The target was methionine--tRNA ligase, possibly just one domain of it: MAEKQISLEEFKKIVMRIGTVVEAEEIPKSRTLIKMKVDFGNGEIKQAVAGLKGYYFPDELIGKQFVFVTNLKPAKLMGEISEVMILAAVGEGEVVLIKPERSTKNGLRVE

The starting binder was an antibody Fv: VH: QVQLQQSGAELVRPGTSVKISCKASGYLHDEYYFGWVKQRPGHGLEWIGDINPYFGFTNYNEKFKGKATLTADTSSSTAYMQLSSLTSEDSAVYFCATGVDYFEYWGQGTTLTVSS VL: DIQMTQSSSSFSVSLGDRTTITCKASEDIKDMLAWFQQKPGNAPRLLISGADDLATGVPSRFSGSGSGKDYTLSITSLQTEDVATYYCQQYSSSTLTFGGGTKLEIK

In silico complex, binder last:
């Protein structure tokens, strides 16, 4: 299957930023969802909700930096608002979260 | 508000295949699954399987492995179910539905009649 | 697979009465249970998720309760539009299963 090409202008419409997970917990009565509070620096905290249950425990996410898309429309997932989306490499039976190669500032833009 | 529109009724011969589509209108987050449910006349609901079109994850009811193949096209917000090697036992209404863990939105159903 | 048993296949009830529909799971499903309403010729409609969380737009005369293996859907003050078949479904496993359904009829 050939990948559809996009322009640089189209790519730049996506805003991706580094954030640190400061809180994480499984959503009650959900088989799949973990909610996270993510620090983007300067008091900016946003919530992410993702299907990471069974791939990650909440405790292993706290204190770590990941890449987030920050300009998606918020969505309500099983009663929780998802404001930002965590990036992952996904495959057959795999969900692998994307981290910066080294620690950096929260809120740093990914290009 | 999400609406699901399924392809129309099918009348087909035994031994053939059919592909039913389910198109979503409205916004769906990448955590949503598209599921398929079989209902024979006068019978209850039977889950066939589901697919997350964004991540590519699939789950199948073991009974339907080899019978049903689930695919999706994220660019058109459309899920597909192919049923193969059709017999009269496959005559039913087939619903698509979508949700995260459970089905929040349902399509109108597609009637499949397998007749010799 | 987790088996879901609805002990009654049908009830006859009077308008305005309170009625309950039960659903039993073969193992603990941790409140990961949904209830659906289906009228003839129509698709199912979500009523309850999480055993007791009323879905948007569903009248408050519907409620859910239960835990572990045993769950109940209650309808207070039955209305004519509540004549339907009701299904429970567990989603605690990635292999989803439905109960056999309970049909409500008016006396």
């Amino acid at each position: 299957m050939a990948e559809k090409q996009i322009s640089l202008e189209e790519f730049k419409k996506i805003v991706m930023r580094i954030g640190t997970v400061v809180e994480a917990e499984e959503i009650p009565k959900s088989r799949t969802l973990i909610k996270m509070k993510v620090d983007f620096g300067n008091g900016e905290i946003k919530q992410a909700v993702a299907g990471l249950k069974g791939y990650y425990f909440p405790d292993e996410l706290i204190g770590k930096q990941f890449v987030f898309v920050t300009n998606l429309k918020p969505a309500k997932l099983m009663g929780e608002i998802s404001e930002v989306m965590i990036l992952a490499a996904v495959g057959e039976g795999e969900v692998v979260l994307i981290k910066p190669e080294r620690s950096t500032k929260n809120g740093l833009r990914v290009e | 508000q999400v609406q699901l529109q399924q392809s129309g009724a099918e009348l087909v011969r035994p031994g053939t295949s059919v592909k039913i589509s389910c198109k979503a209108s409205g916004y769906l987050h990448d955590e949503y699954y598209f599921g398929w449910v079989k209902q024979r006349p006068g019978h209850g609901l039977e889950w066939i399987g589901d697919i997350n079109p964004y991540f590519g994850f699939t789950n199948y009811n073991e009974k339907f492995k080899g019978k049903a193949t689930l695919t999706a096209d994220t660019s058109s917000s459309t899920a597909y179910m192919q049923l193969s090697s059709l017999t009269s036992e496959d005559s039913a209404v087939y619903f698509c539905a979508t949700g995260v863990d459970y089905f929040e939105y349902w399509g109108q159903g597609t009637t499949l009649t397998v007749s010799s | 697979d987790i088996q879901m048993t609805q002990s009654s296949s049908s009830f006859s009830v009077s308008l305005g009465d309170r009625t309950t529909i039960t659903c039993k799971a073969s193992e603990d499903i941790k409140d990961m249970l949904a209830w659906f309403q289906q009228k003839p010729g129509n698709a199912p409609r979500l009523l309850i998720s999480g055993a007791d969380d009323l879905a948007t737009g569903v009248p408050s005369r519907f409620s859910g309760s239960g835990s572990g293996k045993d769950y109940t859907l209650s309808i207070t003050s039955l209305q004519t539009e509540d004549v339907a078949t009701y299904y429970c479904q567990q989603y605690s496993s990635s292999t989803l299963t439905f109960g056999g359904g309970t049909k409500l009829e008016i006396k």

The site combined a basic loop, Lys29 through Thr32, with a largely nonpolar surface formed by Leu33, Ala50, Ala75, Leu77 and Met78, and an outlying patch around Val90. VL and the third VH loop met the basic stretch, while the first VH loop covered much of the nonpolar surface. Antibody residues here always carry VH or VL and are numbered sequentially along each chain; unlabelled residues belong to the target.

Every structure and effect described was computed, and none comes from a binding measurement. Each step was compared with the parent, the best design up to that point.

The first step swapped VH Asp30 to Arg, VH Glu31 to Asp and VL Leu96 to Phe, and was predicted to be harmless, with no real gain. The arginine reached Met85 and hydrogen-bonded to the Ile86 backbone. The shorter aspartate kept the bond to the Gly51 backbone but gave up Leu33, Ala50 and Leu77, while the phenylalanine only grazed Arg31. Gains and losses may have cancelled, and the parent stayed.

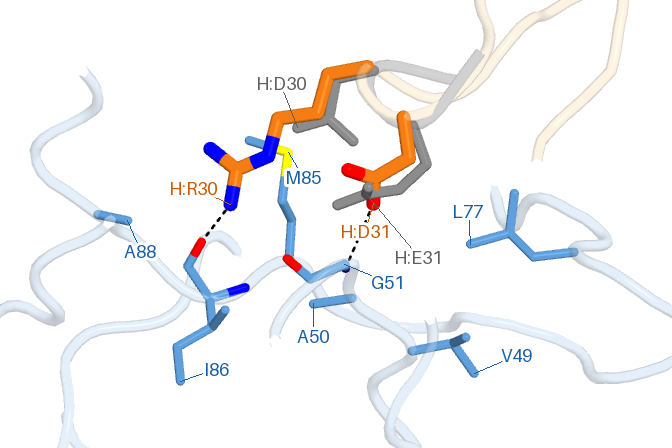
VH Glu31 to Asp and VH Asp30 to Arg near Gly51, Met85 and Ile86, with old side chains gray, new ones orange and target residues blue. Here and below, any dashes link polar atoms that lie close in one sampled model; the description keeps to bonds found in a majority of the models.

Next came VH Val100 to Leu, VL Gly50 to Asp, VL Asp52 to Phe and VL Ser93 to Arg, together predicted to be very harmful. No reliable complex emerged, so only the old contacts offered clues. VL Gly50 had bonded to Lys29 through its backbone, and VL Asp52 had formed a salt bridge with it that phenylalanine cannot make. The swaps were dropped.

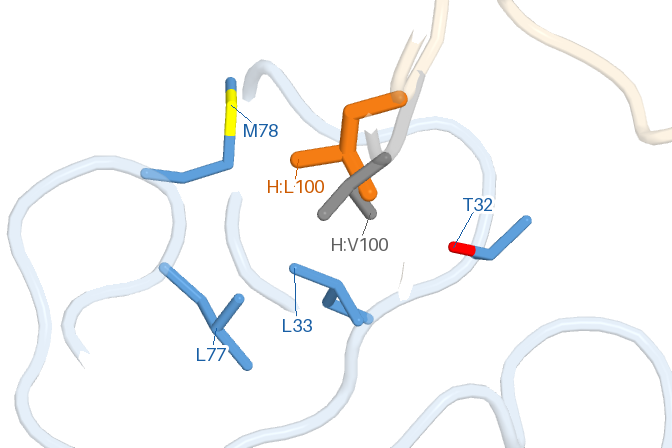
VH Val100 to Leu beside Leu33, Leu77 and Met78.

Swapping VH Glu31 to Phe, VH Val100 to Phe, VH Asp101 to Glu and VL Asp53 to Gln was predicted to make little difference. Both rings lay against Leu77, and the glutamate preserved the hydrogen bonds to Ser30, Thr32 and the Arg31 backbone. The Gly51 bond and a salt bridge to Lys29 disappeared, perhaps offset by the added nonpolar contact. The parent was retained.

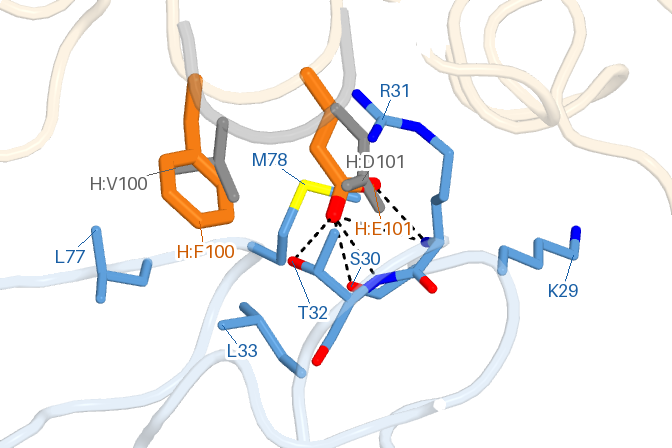
VH Asp101 to Glu and VH Val100 to Phe among Ser30, Arg31, Thr32, Leu33 and Met78.

The fourth step, VL Ala55 to Glu, VL Ser94 to Lys and VL Thr95 to Ser, was predicted to be helpful. The lysine merely brushed Arg31, as the serine had, and the other positions made no lasting contact. Elsewhere, VH Phe57 settled against Gly91 and Glu92. Contacts at the swapped positions did not explain the gain, but this design became the parent.

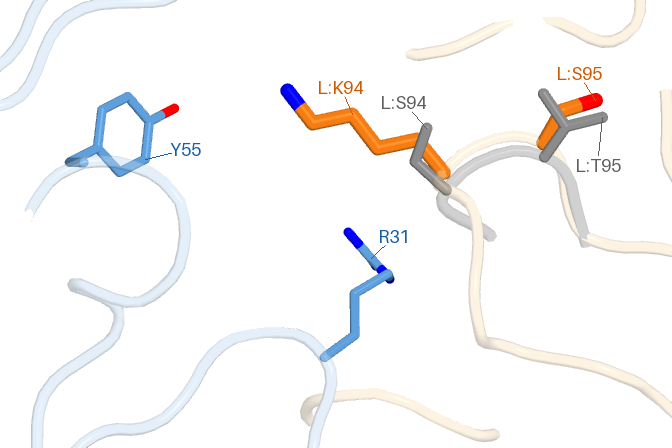
VL Ser94 to Lys and VL Thr95 to Ser, with Arg31 and Tyr55.

A strongly harmful effect was predicted for VH Tyr32 to Arg, VH Asp101 to Ser, VL Tyr91 to Leu and VL Ser93 to Tyr. The arginine abandoned Leu77. The serine still bonded to Ser30 but, shorter and uncharged, missed Thr32 and the Arg31 backbone. The backbone bond from VL position 91 to Arg31 also went. A new salt bridge between VH Asp50 and Arg31 apparently could not compensate, and the set was discarded.

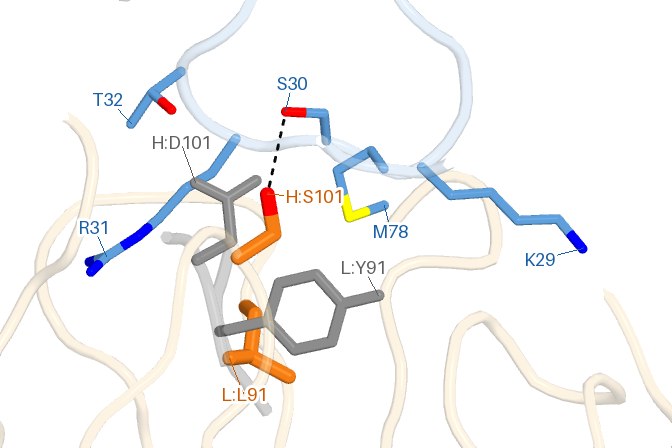
VH Asp101 to Ser and VL Tyr91 to Leu along Ser30, Arg31 and Thr32.

VH Tyr32 to Glu, VL Asp31 to Trp and VL Met32 to Asp were predicted to be severely harmful and were not kept. The binder could not be placed with confidence. In the parent, VH Tyr32 had covered Leu77, VL Asp31 had touched Lys29, and VL Met32 had stretched along Lys29, Ser30 and Arg31. Putting charges in place of the tyrosine and methionine may have spoiled that close fit.

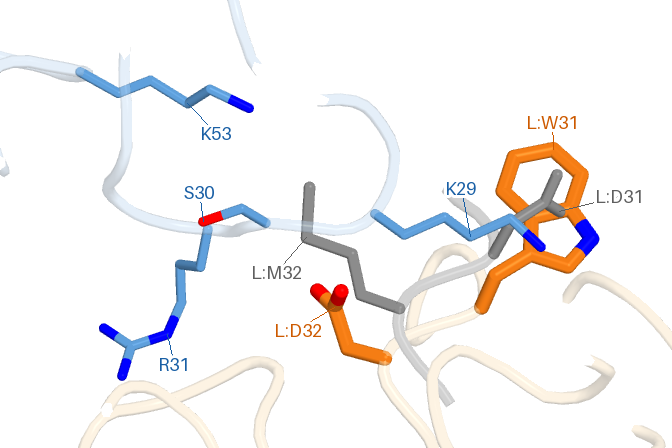
VL Met32 to Asp and VL Asp31 to Trp near Lys29, Ser30 and Arg31.

In the seventh step, VH Glu31 to Thr, VH Tyr32 to Trp and VL Ser92 to Asn were predicted to be harmful. Threonine touched Leu33 and Ala50 but lost Leu77 and the Gly51 bond. Tryptophan stayed on Leu77, and asparagine remained at the fringe of Arg31. Keeping an aromatic ring on Leu77 was therefore not enough, and the parent stood.

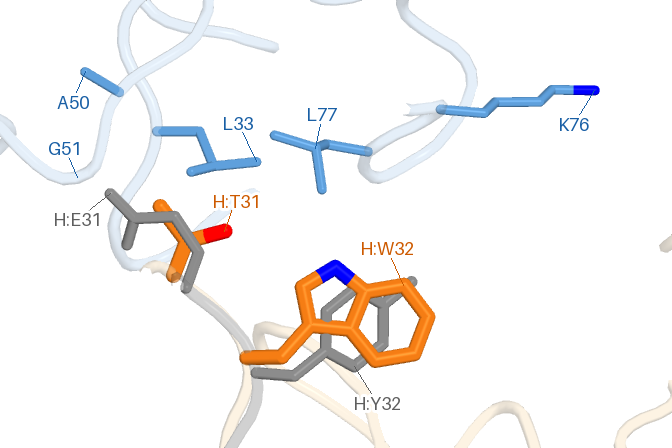
VH Glu31 to Thr and VH Tyr32 to Trp facing Ala50, Gly51 and Leu77.

The combination of VH Glu31 to Ile, VH Tyr32 to Asp, VL Tyr91 to Arg and VL Lys94 to Arg was predicted to be very harmful. Its binding mode was unresolved. Isoleucine had no side-chain group to bond with Gly51, aspartate offered no ring for Leu77, and both arginines occupied positions near the positive Arg31. Any of these might have contributed, and none was carried forward.

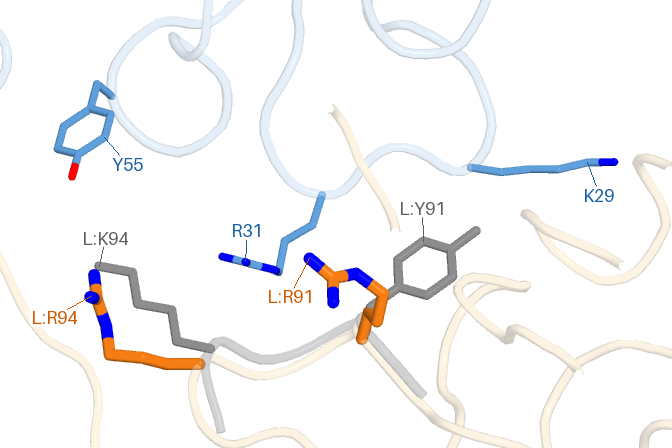
VL Lys94 to Arg and VL Tyr91 to Arg near Lys29 and Arg31, with the variant overlaid on the parent's pose.

VH Asp30 to Val, VH Phe55 to Asn and VH Phe57 to Leu followed, and were predicted to be helpful. Valine rested against Met85, which aspartate had hardly reached, a sensible pairing of nonpolar side chains. Leucine kept Gly91 and Glu92, but both swapped phenylalanines largely gave up Val90, suggesting that this contact was dispensable. No swap could be credited alone, and all three entered the new parent.

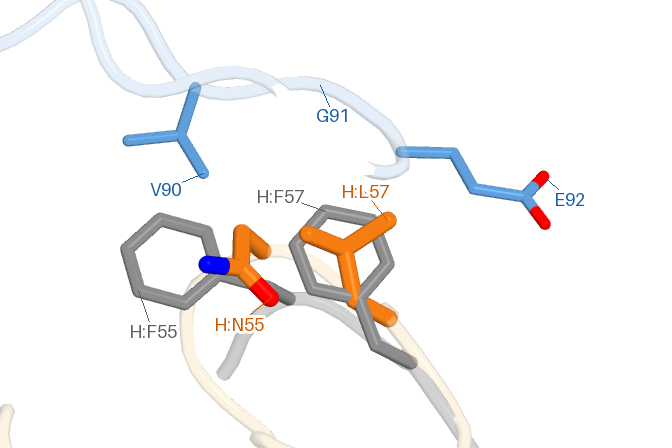
VH Phe57 to Leu and VH Phe55 to Asn beside Val90, Gly91 and Glu92.

For VH Tyr32 to Asn, VL Gly50 to Asn and VL Asp53 to Lys, the prediction was strongly harmful. Leu77 lost its tyrosine partner, the VL backbone bond to Lys29 became simple contact, and the charge reversal removed a salt bridge to that lysine. VH Tyr27, which in this parent lay against Lys73 and bonded to its backbone, also let go. With several regions disturbed, the variant was set aside.

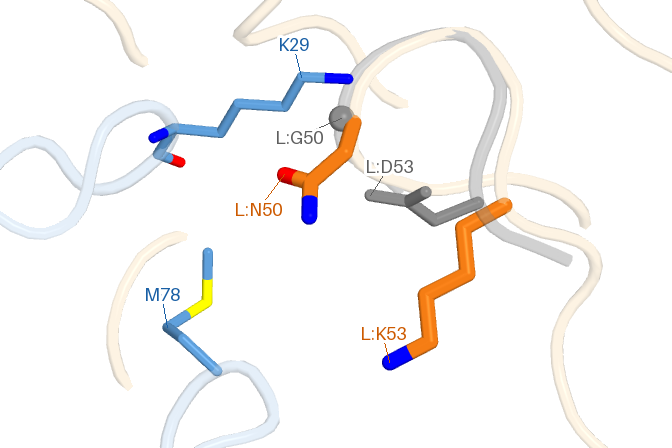
VL Gly50 to Asn and VL Asp53 to Lys near Lys29 and Met78.

The eleventh step, VH Tyr27 to Asn, VH Tyr102 to Trp and VL Ser92 to Thr, was predicted to be harmful. Tryptophan still met Met78, and threonine stayed peripheral to Arg31. The clearest loss was at Lys73, where the short asparagine reproduced neither the tyrosine's packing nor its hydrogen bond. The parent was kept.

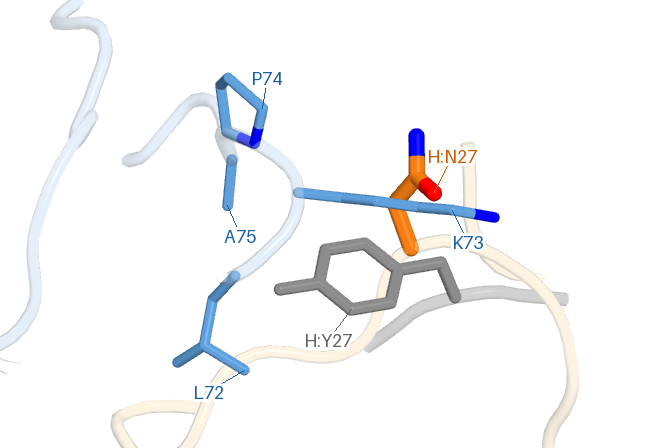
VH Tyr27 to Asn beside Lys73, Pro74 and Ala75.

VH Tyr27 to Leu, VL Gly50 to Glu and VL Asp53 to Lys were predicted to be harmful too, and were dropped. Leucine also failed to reach Lys73. Glutamate touched Lys29 and Met78, but the glycine's backbone bond was gone, as were the salt bridges from VL positions 52 and 53. VL Asp31 paired with Lys29 instead, so an added acid seemed to rearrange this pocket without improving it.

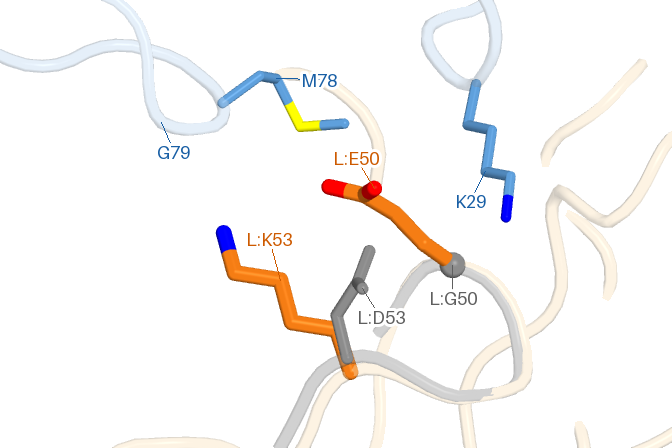
VL Gly50 to Glu and VL Asp53 to Lys with Lys29, Met78 and Gly79.

Taken together, VH Asn55 to Glu, VL Gly50 to Leu and VL Tyr91 to Arg were predicted to be severely harmful. Glutamate only skimmed the Val90 region, and leucine traded the Lys29 bond for contact with Lys29 and Met78. The arginine lost the backbone bond to Arg31 and brought a like charge close to it, probably causing repulsion. VH Tyr27 and VH Tyr32 also came away from the target, and the parent remained.

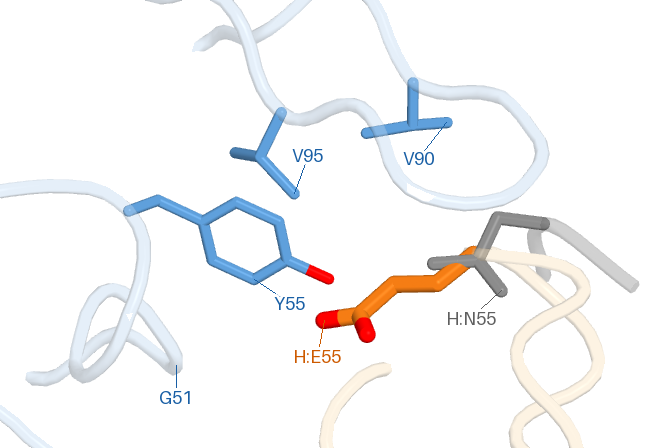
VH Asn55 to Glu near Gly51, Val90 and Val95, with the parent overlaid on the variant's pose.

The fourteenth step swapped VH Tyr32 to Asp, VH Asn55 to Leu and VL Ser92 to Thr; it was predicted to be harmful. Aspartate left Leu77, a poor partner for a charge, and threonine changed little. The new leucine and VH Leu57 both met Val90, though the latter released Gly91 and Glu92. Regaining Val90 did not rescue the design, which was not adopted.

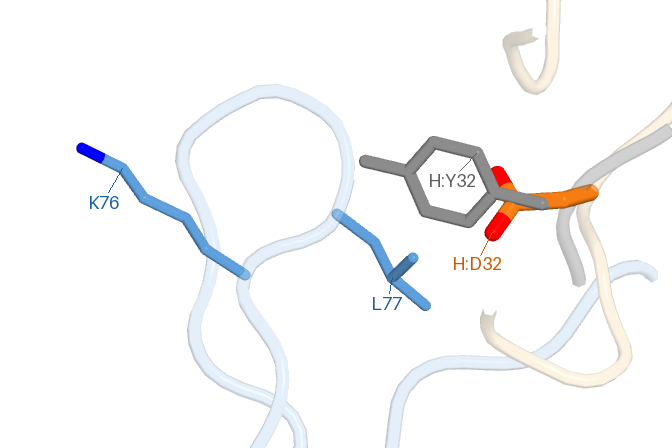
VH Tyr32 to Asp next to Lys76 and Leu77.

VH His29 to Trp, VH Asp101 to Trp, VL Ser92 to Asp and VL Lys94 to Trp were predicted to be very harmful, and the parent was retained. No dependable arrangement was found. The histidine had fitted against Ala75 and Leu77, and the lysine against Arg31, so larger rings may have crowded both spots. Tryptophan also lacked the carboxylate with which VH Asp101 had gripped the Ser30 to Thr32 stretch.

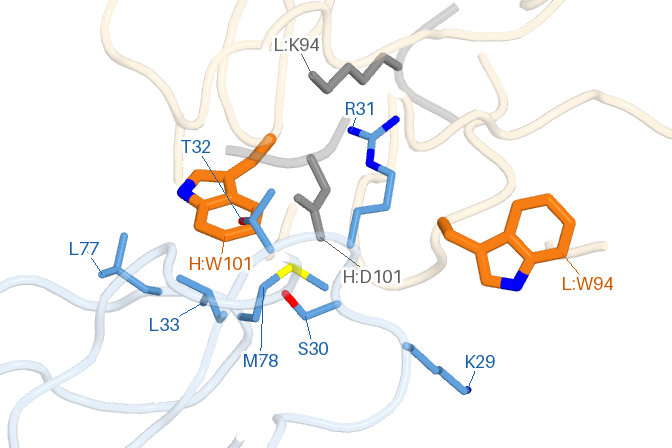
VH Asp101 to Trp and VL Lys94 to Trp around Ser30, Arg31 and Thr32.

A harmful result was predicted for VH Val30 to Ser, VH Asp101 to Glu and VH Tyr102 to Gly. Serine scarcely reached Met85, and neither the glycine nor the glutamate held Met78. The glutamate again maintained the hydrogen bonds, and it had been tolerated in the third step, so lost contact with the methionines was the likelier cause. These swaps were left behind.

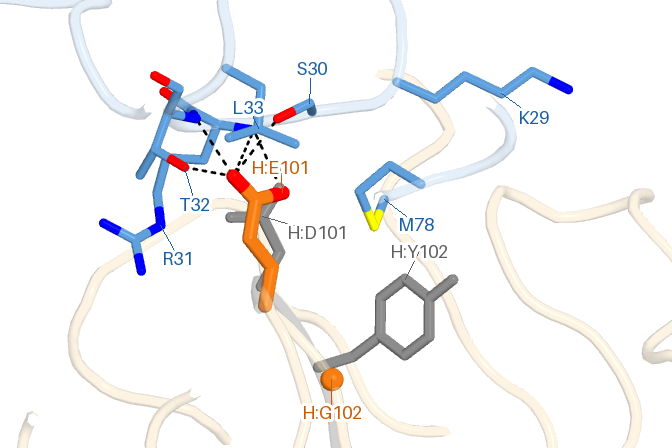
VH Asp101 to Glu and VH Tyr102 to Gly near Ser30, Arg31, Thr32 and Met78.

The seventeenth step, VH Tyr33 to Arg, VH Phe34 to Met, VH Tyr54 to Phe and VH Phe103 to Leu, was predicted to be helpful and supplied the next parent. None of these positions touched the target consistently, before or after. VH Val100 did regain contact with Met78, which had lapsed in the ninth step. The swaps may have adjusted how the loops sat, although the contacts could not establish that.

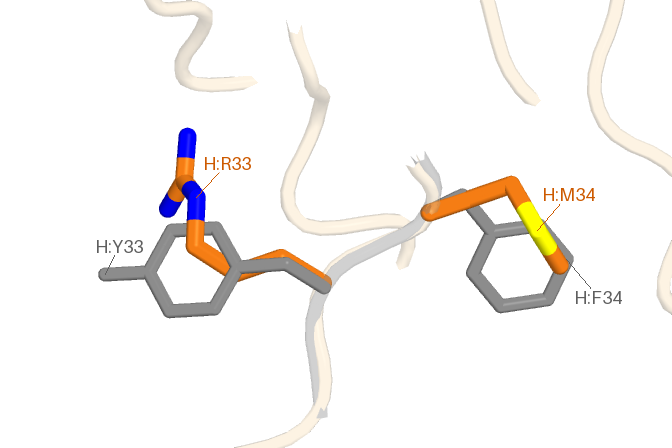
VH Tyr33 to Arg and VH Phe34 to Met, with no target residue near enough to draw.

VH Asp101 to Gln, VL Gly50 to Tyr and VL Asp52 to Tyr were predicted to be harmful and were discarded. Glutamine kept the bonds to Thr32 and the Arg31 backbone but not the one to Ser30. The tyrosines removed a backbone bond and a salt bridge to Lys29, and VH Tyr27 slipped off Lys73. Ring contact with Lys29 appeared a poor substitute for polar partners.

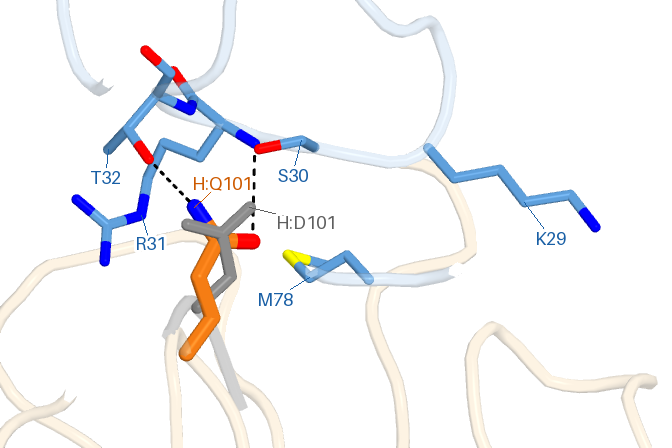
VH Asp101 to Gln against Ser30, Arg31, Thr32 and Met78.

The best design overall combined the swaps of the fourth, ninth and seventeenth steps. It was predicted to be far better than the start, with a confidently modelled interface: VH: QVQLQQSGAELVRPGTSVKISCKASGYLHVEYRMGWVKQRPGHGLEWIGDINPFNGLTNYNEKFKGKATLTADTSSSTAYMQLSSLTSEDSAVYFCATGVDYLEYWGQGTTLTVSS VL: DIQMTQSSSSFSVSLGDRTTITCKASEDIKDMLAWFQQKPGNAPRLLISGADDLETGVPSRFSGSGSGKDYTLSITSLQTEDVATYYCQQYSSKSLTFGGGTKLEIK

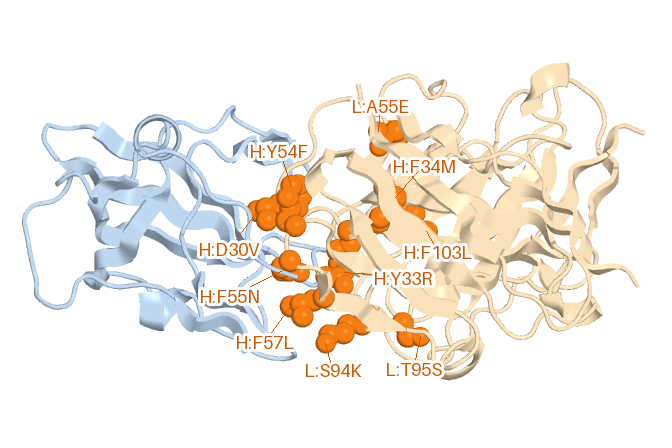
The final complex, with the target pale blue, the binder pale orange and side chains that differ from the start as orange spheres.

Because swaps always came in groups, the lessons are inferences. At the basic loop, the predictions favored an acid at VH 101 to bond with Ser30, Arg31 and Thr32, and a cradle for Lys29 built from VL Gly50, VL Asp52 and VL Asp53, though the last tolerated glutamine in one combination. They also favored keeping VL Met32 along the loop and VL Tyr91 bonded to Arg31 through its backbone.

On the neighboring surface, they favored VH Tyr27 at Lys73, VH His29 and VH Tyr32 on Leu77, a small nonpolar residue at VH 30 for Met85, and nonpolar or aromatic side chains at VH 100 and VH 102 for Met78. VH Glu31 suited Gly51 but was more negotiable, as was contact with Val90. The predictions argued against any side chain tried at VL 50, positive charge at VL 53 or VL 91, charged or small polar residues at VH 32, and serine or tryptophan at VH 101. The predicted gains came from the rim and from positions outside the interface, with the central contacts left in place.